# Editing a minibinder against an Enterobacterales integrase

A tryptophan sat near one end of a mostly helical site on an Enterobacterales integrase, among a mix of nonpolar and charged side chains. This series ranked variants of a 66-residue minibinder that laid two helices across that site. Every structure and outcome was computed, and none was checked in the laboratory.

Target sequence: MSQRPDAVTEYRALTGSDWLAYESCTKDLLRVREPERLARYATDAKANLHQIQTLVLHRAWRWPLQYLPLMLCRGPARSGADFLRWRNQQNNRSGTAAWQALVQEPSVPQTVRDALLAIERDRIVFNMQMSVLTFILRQIRECSVKMMDAGNISASVFSATK

Starting binder: MKTEKEILEELQKAVKKGIDLLEKAADIQEKSPNGIWTKEQIESNRNLAKTLRKIYDVLQEEIDKL

Backbone model:
């Protein structure tokens, strides 16, 4: 099977340089002590994670996923997180089961198997970072609301005692 | 009614849960068979945990003022 000189034939896994903007953005959280401003910076860090998500989706599609009956997709959740999820285009089976079946298939070339494993490792790390950041952002926002409510309750009690 | 101190302590506990999850994930990655996880993939989880640990410390400073 011939390959053109400019054809993409490998999945480029995430490197430290791919994480730099996100990691720099999370360090800015250290400069802010007010919950409302802290939520703004956490939201910005999440936007940088979304750019990393796009990068993984693009790299995985270019090779090998466009040639396979398997997709990697965005998967938004009620928490506000936006995960990377495997999807099976051929049936209603879990995308994870389809991924596993391809990885275990004897006729799949080793280079494709290695790429599927590398994509899965990037997906797991990305989903962990997205999950934790989304959880923390939610907690920051709830903290801000609770502090505002505590202030309003205190003011109301003082007014009522007259 | 929850005081400002108690509200910040709740946030700090949530940050601690995030730290513990990321450090546990990194430890599991490191103990996995050779070649499964790159150093960079393990360090991604540890880098976020380090950032959250500094946030934990900032929250402790604010809690101590109250």
């Amino acid at each position: 099977m011939s390959q053109r000189p400019d054809a993409v034939t490998e999945y480029r896994a995430l490197t430290g340089s791919d994480w730099l903007a996100y990691e720099s953005c999370t360090k800015d959280l250290l400069r802010v002590r007010e919950p409302e401003r802290l939520a703004r910076y956490a939201t910005d860090a999440k936007a940088n994670l979304h750019q990393i998500q796009t990068l993984v989706l693009h790299r995985a599609w270019r090779w090998p996923l466009q040639y396979l009956p398997l997709m990697l997709c965005r998967g938004p959740a009620r928490s506000g997180a936006d995960f990377l999820r495997w999807r099976n285009q051929q049936n209603n089976r879990s995308g994870t089961a389809a991924w596993q079946a391809l990885v275990q298939e004897p006729s799949v070339p080793q280079t494709v198997r290695d790429a599927l494993l590398a994509i899965e490792r990037d997906r797991i790390v990305f989903n962990m970072q997205m999950s934790v950041l989304t959880f923390i952002l939610r907690q920051i926002r709830e903290c801000s609301v609770k502090m505002m409510d505590a202030g309003n309750i205190s003011a109301s009690v003082f007014s009522a005692t007259k | 009614m929850k005081t400002e101190k108690e509200i910040l302590e709740e946030l700090q506990k949530a940050v601690k849960k995030g730290i513990d999850l990321l450090e546990k994930a990194a430890d599991i990655q490191e103990k996995s068979p050779n070649g499964i996880w790159t150093k960079e993939q393990i360090e991604s989880n540890r880098n976020l945990a380090k950032t959250l640990r500094k946030i934990y410390d900032v929250l402790q400073e604010e809690i101590d003022k109250l």

Each step edited the reference, meaning the best design up to that point, and was compared with it.

## Step 1: Ile7 to Met

Ile7, in the binder's first helix, rested against the target's Cys143, Lys146 and Met147. Changing it to Met greatly reduced predicted binding and left no reliable placement for the binder. Methionine is also nonpolar, so isoleucine's branched, less flexible shape may have mattered.

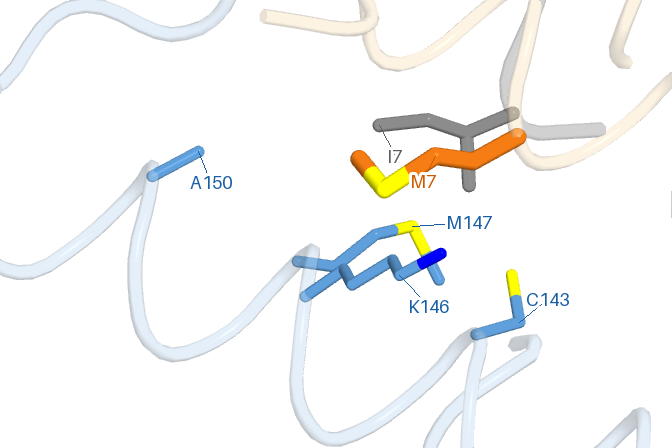
Ile7 to Met beside target Cys143, Lys146 and Met147, with the old side chain gray, the new one orange and target residues blue. In every panel, a dashed line is a polar contact in that particular model; only those that persist from model to model count as bonds in the text.

## Step 2: Ala14 to Met and Glu61 to Gly

Binder Ala14, which touched target Phe135 and Gln139, became Met. In the second helix, Glu61, which formed a salt bridge with target Arg33, became Gly. Predicted binding was sharply reduced, and the complex became uncertain. Methionine may have crowded a tight space, while glycine removed a charge and could have loosened the helix.

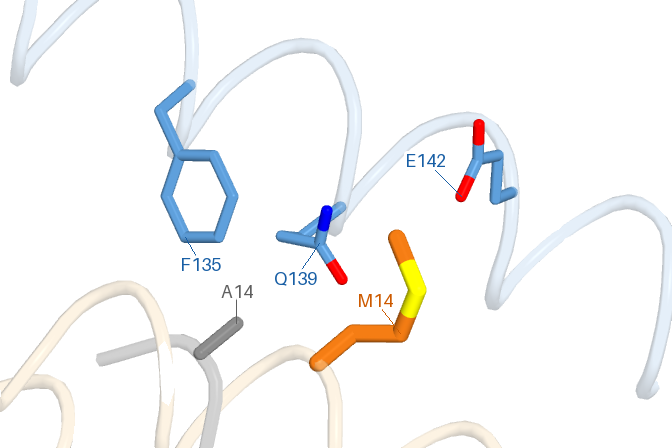
Ala14 to Met near target Phe135 and Gln139.

## Step 3: Leu11 to Val

Leu11 lay in the first helix against target Gln139, Ile140 and Cys143. With Val there, predicted binding was much reduced, and no dependable contacts emerged. Valine is shorter and less suited to helices, so it probably filled this patch poorly.

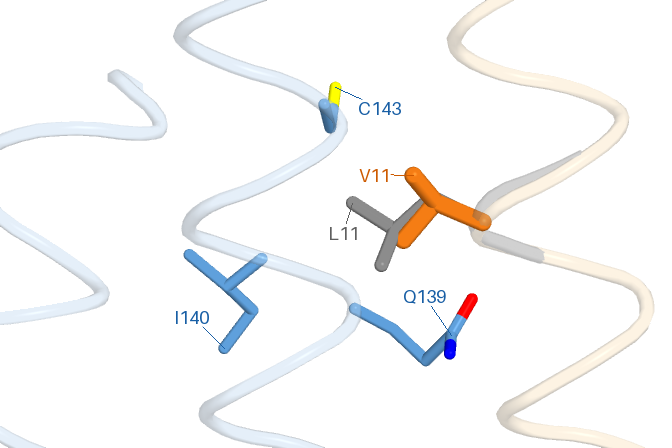
Leu11 to Val, overlaid on the reference pose, with target Gln139, Ile140 and Cys143.

## Step 4: Trp37 to Gln

In the loop between the binder's helices, Trp37 covered target Arg121, Ile124 and Val125. The edit to Gln strongly reduced predicted binding and left the binder's position unresolved. A polar amide was probably a poor substitute for a broad ring over nonpolar surface.

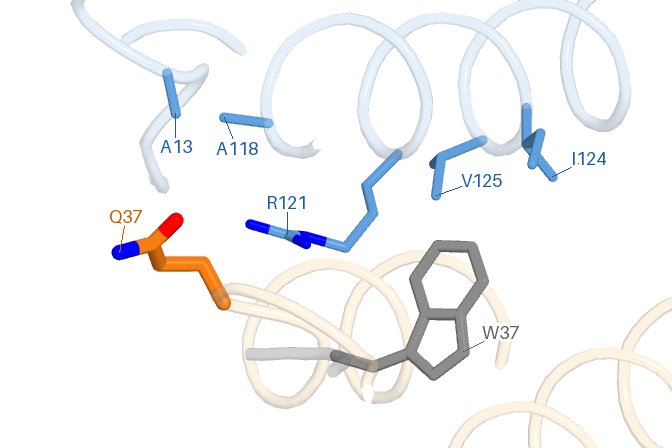
Trp37 to Gln, overlaid on the reference pose, with target Arg121, Ile124 and Val125.

## Step 5: Leu11 to Phe

Leu11, the binder's contact with target Gln139, Ile140 and Cys143, next became Phe. Predicted binding was reduced. The ring kept those partners and reached target Leu38, but binder Asn47 stopped packing against target Glu23, and binder Glu62 lost its salt bridge to target Arg33. The extra bulk may have shifted the whole binder.

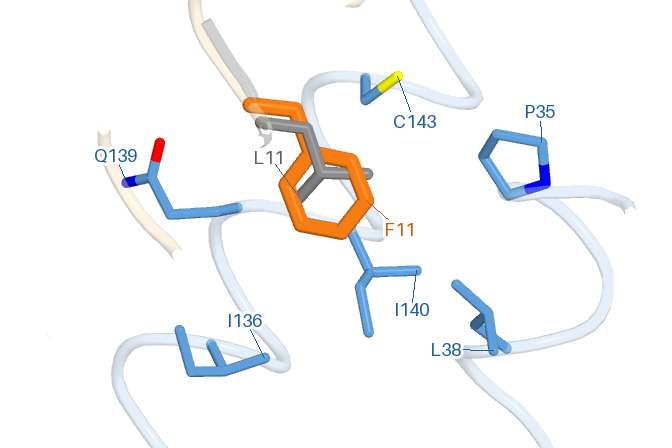
Leu11 to Phe among target Leu38, Gln139, Ile140 and Cys143.

## Step 6: Ile7 to Gly and Ile55 to Tyr

Gly replaced Ile7, beside target Cys143, Lys146 and Met147, and Tyr replaced Ile55, which met target Leu29 from the second helix. The pair greatly reduced predicted binding, with no trustworthy arrangement of the chains. Lost packing at position 7, crowding at position 55, or both could have been responsible.

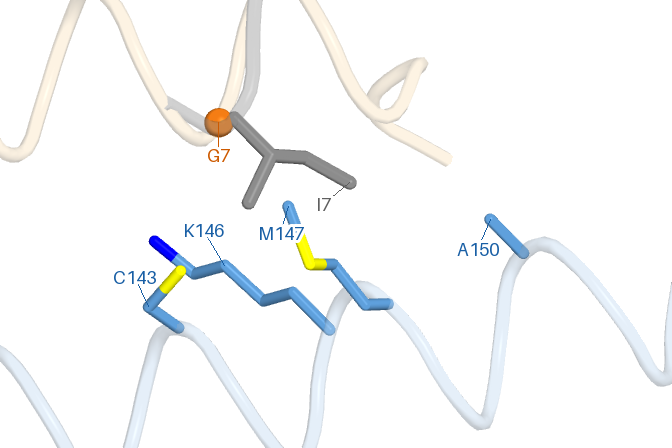
Ile7 to Gly, overlaid on the reference pose, with target Cys143, Lys146 and Met147.

## Step 7: Gln41 to Phe and Thr51 to Ile

In the second helix, Gln41 hydrogen-bonded to target Asp122 and touched Val125, while binder Thr51 leaned on target Thr26. They became Phe and Ile, respectively. Predicted binding was far reduced, and the interface was too uncertain to read. Both edits removed polar groups and added bulk, which may have suited those polar neighbors poorly.

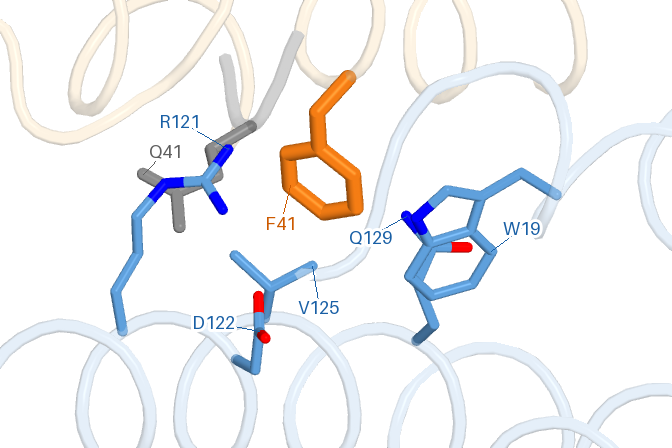
Gln41 to Phe near target Asp122 and Val125.

## Step 8: Ile7 to Glu and Trp37 to Met

Ile7, against target Cys143, Lys146 and Met147, became Glu, and Trp37, over target Arg121, Ile124 and Val125, became Met. A large reduction in predicted binding followed, without a credible docking position. Glutamate could in principle pair with the lysine, but burying a charge or shrinking the loop's contact may have cost more.

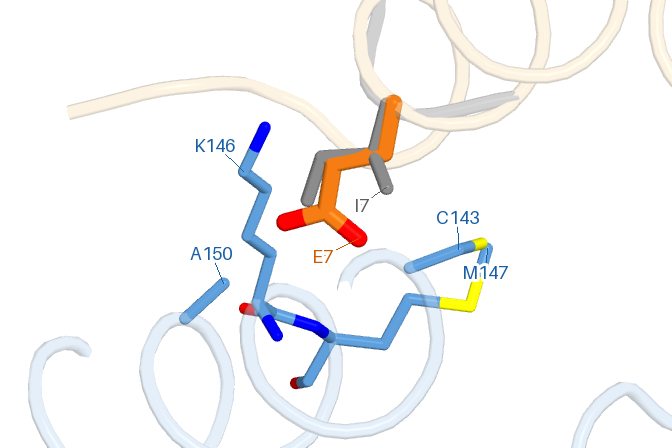
Ile7 to Glu, overlaid on the reference pose, facing target Cys143, Lys146 and Met147.

## Step 9: Leu48 to Gln and Leu52 to Phe

Midway along the second helix, Leu48 nestled against target Thr26, Gln129 and Val132, while binder Leu52 only grazed target Val132 and Ile136. Changing them to Gln and Phe, respectively, reduced predicted binding steeply, and the binder could not be placed reliably. A buried amide or an oversized ring might each have disturbed the interface.

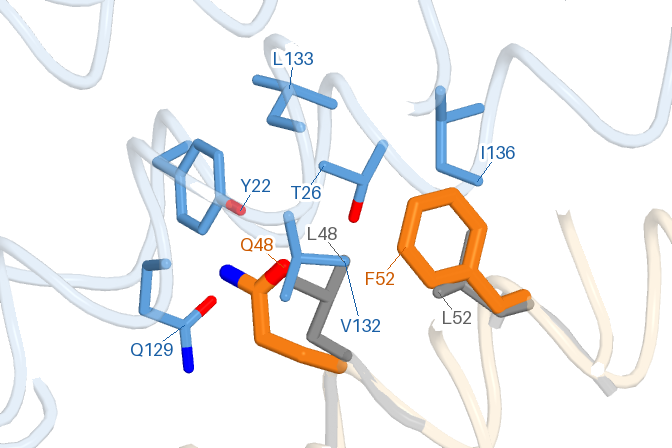
Leu48 to Gln and Leu52 to Phe, overlaid on the reference pose, with target Thr26, Gln129, Val132 and Ile136.

## Step 10: Glu40 to Tyr and Ser44 to Asn

The starting design was still the reference. Early in its second helix, Glu40 touched target Thr15 and became Tyr. Binder Ser44, which touched target Trp19 and made a backbone hydrogen bond to target Gln129, became Asn. Predicted binding improved, and both edits entered the reference.

Tyr40 lay across target Thr15 and Gly16. Asn44 kept serine's contacts, hydrogen-bonded to target Trp19 and Glu23, and reached Val125. Elsewhere, binder Thr51 gained contact with target Leu30, while binder Asn47 lost its packing on Glu23. Fuller coverage of this end of the site probably helped, though neither edit could be credited alone.

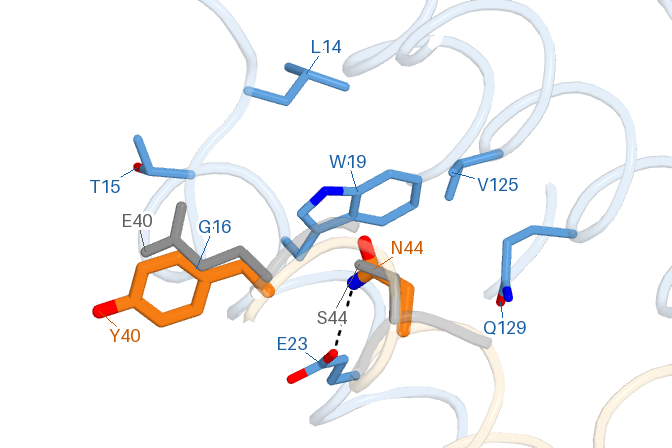
Glu40 to Tyr and Ser44 to Asn around target Thr15, Gly16, Trp19 and Glu23.

## Step 11: Thr51 to Gln

In the new reference, Thr51 fitted against target Thr26, Leu29 and Leu30. Replacing it with Gln heavily reduced predicted binding and left the pose in doubt. A long polar side chain may have been hard to accommodate beside those leucines.

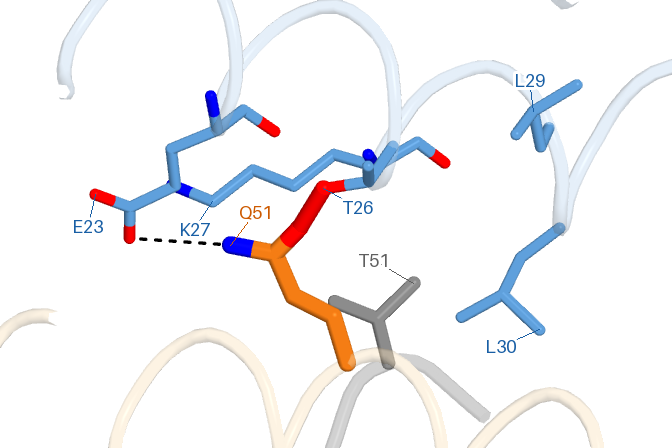
Thr51 to Gln beside target Thr26, Leu29 and Leu30.

## Step 12: Leu48 to Gln

Leu48, still against target Thr26, Gln129 and Val132, became Gln, this time alone. Predicted binding was again greatly reduced, with no convincing complex. This edit therefore needed no help from Phe52 to do harm, probably because it put a polar group into a position suited to nonpolar packing.

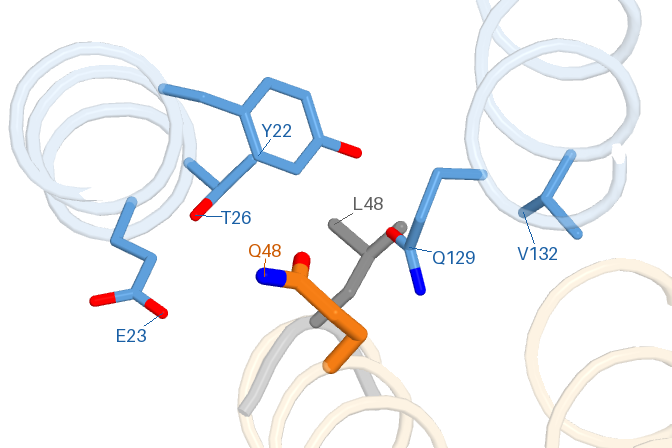
Leu48 to Gln among target Thr26, Gln129 and Val132.

## Step 13: Ala14 to Ile and Leu48 to Met

Ile replaced Ala14, next to target Phe135 and Gln139, and Met replaced Leu48, next to target Thr26, Gln129 and Val132. Together they sharply reduced predicted binding, and no clear interface emerged. Both positions stayed nonpolar, which suggested a problem of size or shape at one or both.

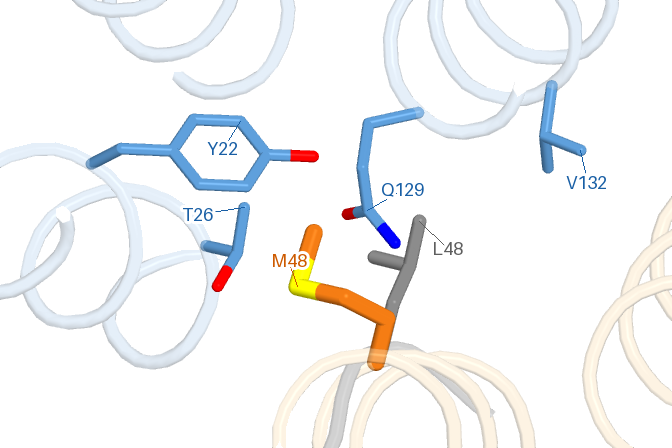
Leu48 to Met, overlaid on the reference pose, with target Thr26, Gln129 and Val132.

## Step 14: Asn44 to Leu

Asn44, whose side chain hydrogen-bonded to target Trp19 and Glu23 and touched Val125, became Leu. This improved predicted binding, and Leu44 was carried forward with Tyr40.

Leucine gave up the side-chain hydrogen bonds but packed against target Trp19, Glu23 and Val125, keeping the backbone bond to Gln129. Polar groups must shed water to bond across an interface, so a similarly shaped nonpolar side chain may have gained more from burial.

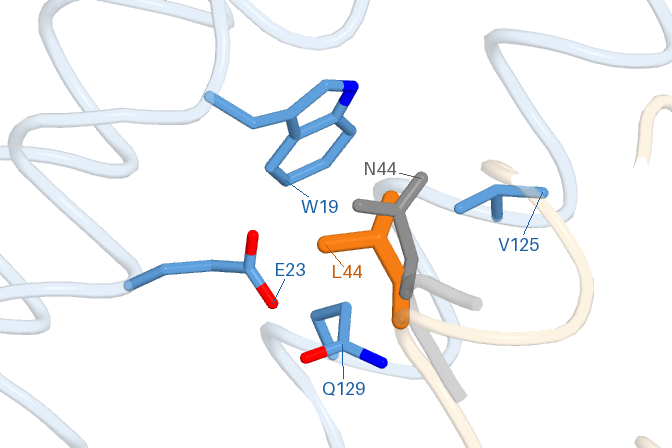
Asn44 to Leu among target Trp19, Glu23, Val125 and Gln129.

## Step 15: Leu44 to Tyr

Tyr then replaced Leu44, which sat among target Trp19, Glu23 and Val125. Predicted binding was reduced by a wide margin. Tyrosine touched only Trp19, and even the backbone bond to target Gln129 disappeared. The ring was probably too large to let the helix sit close.

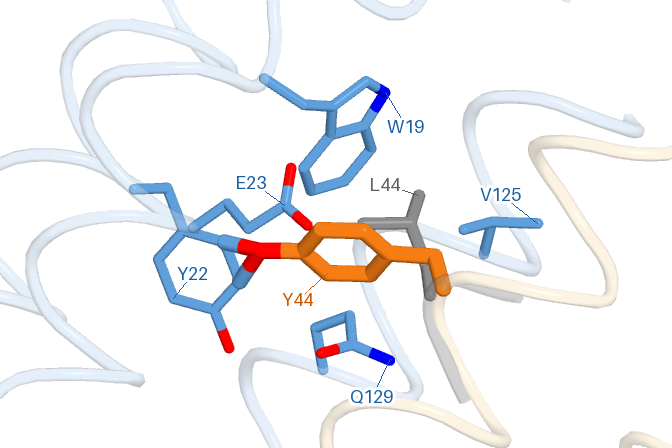
Leu44 to Tyr near target Trp19, Glu23, Val125 and Gln129.

## Step 16: Leu44 to Ser and Thr51 to His

Leu44, against target Trp19, Glu23 and Val125, returned to Ser, while binder Thr51, now touching target Leu29 and Leu30, became His. The combination reduced predicted binding.

Ser44 kept only target Trp19 and the backbone bond to Gln129. His51 left the leucines for target Thr26 and Lys27, hydrogen-bonding to the threonine and the lysine's backbone. Binder Met1 and Leu48 gained contacts with target Ile153 and Gln129, respectively, while binder Leu8 lost target Met147. The packing lost at the edited positions may have outweighed the new bonds.

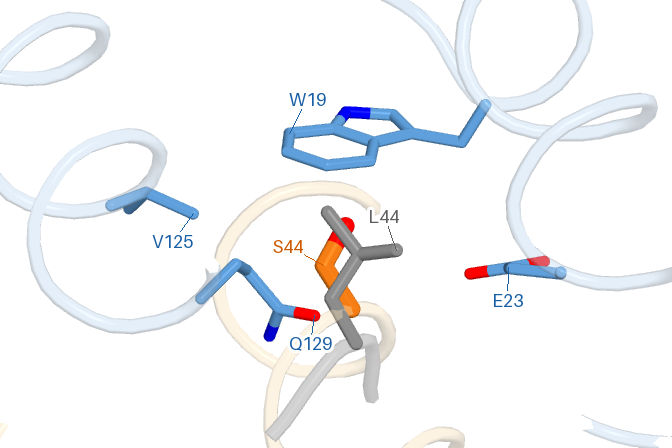
Leu44 to Ser beside target Trp19, Glu23, Val125 and Gln129.

## The final design

The best design came from step 14. It differed from the start by Glu40 to Tyr and Ser44 to Leu, and had greatly improved predicted binding and a confidently modelled interface.

Final binder: MKTEKEILEELQKAVKKGIDLLEKAADIQEKSPNGIWTKYQIELNRNLAKTLRKIYDVLQEEIDKL

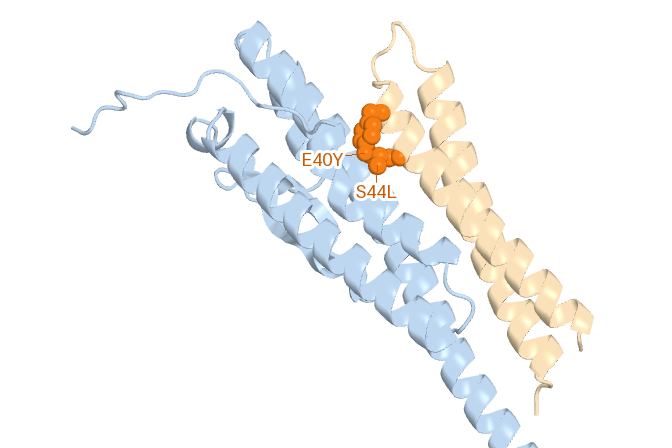
The final complex, with the target pale blue, the binder pale orange and the changed side chains, Tyr40 and Leu44, as orange spheres.

## What this target wanted

The predictions favored closely fitted nonpolar side chains. Binder Ile7 and Leu11 covered the patch around target Cys143, binder Trp37 lay over target Ile124 and Val125, and binder Leu48 sat between target Thr26 and Val132. At binder position 44, leucine suited the space beside target Trp19 better than asparagine or tyrosine, while position 51 favored compact threonine over glutamine. Tyr40 and the small Ala14 belonged to the best binder, though neither was tested alone.

Polar contacts accompanied this packing: binder Glu10 and Glu61 paired with target Lys146 and Arg33, and binder Asn45 and Asn47 hydrogen-bonded to target Gln129 and Glu23. The predictions argued against polar replacements for binder Trp37 or Leu48, aromatic rings at positions 11 or 44, and even modest changes of shape at Ile7 or Leu11.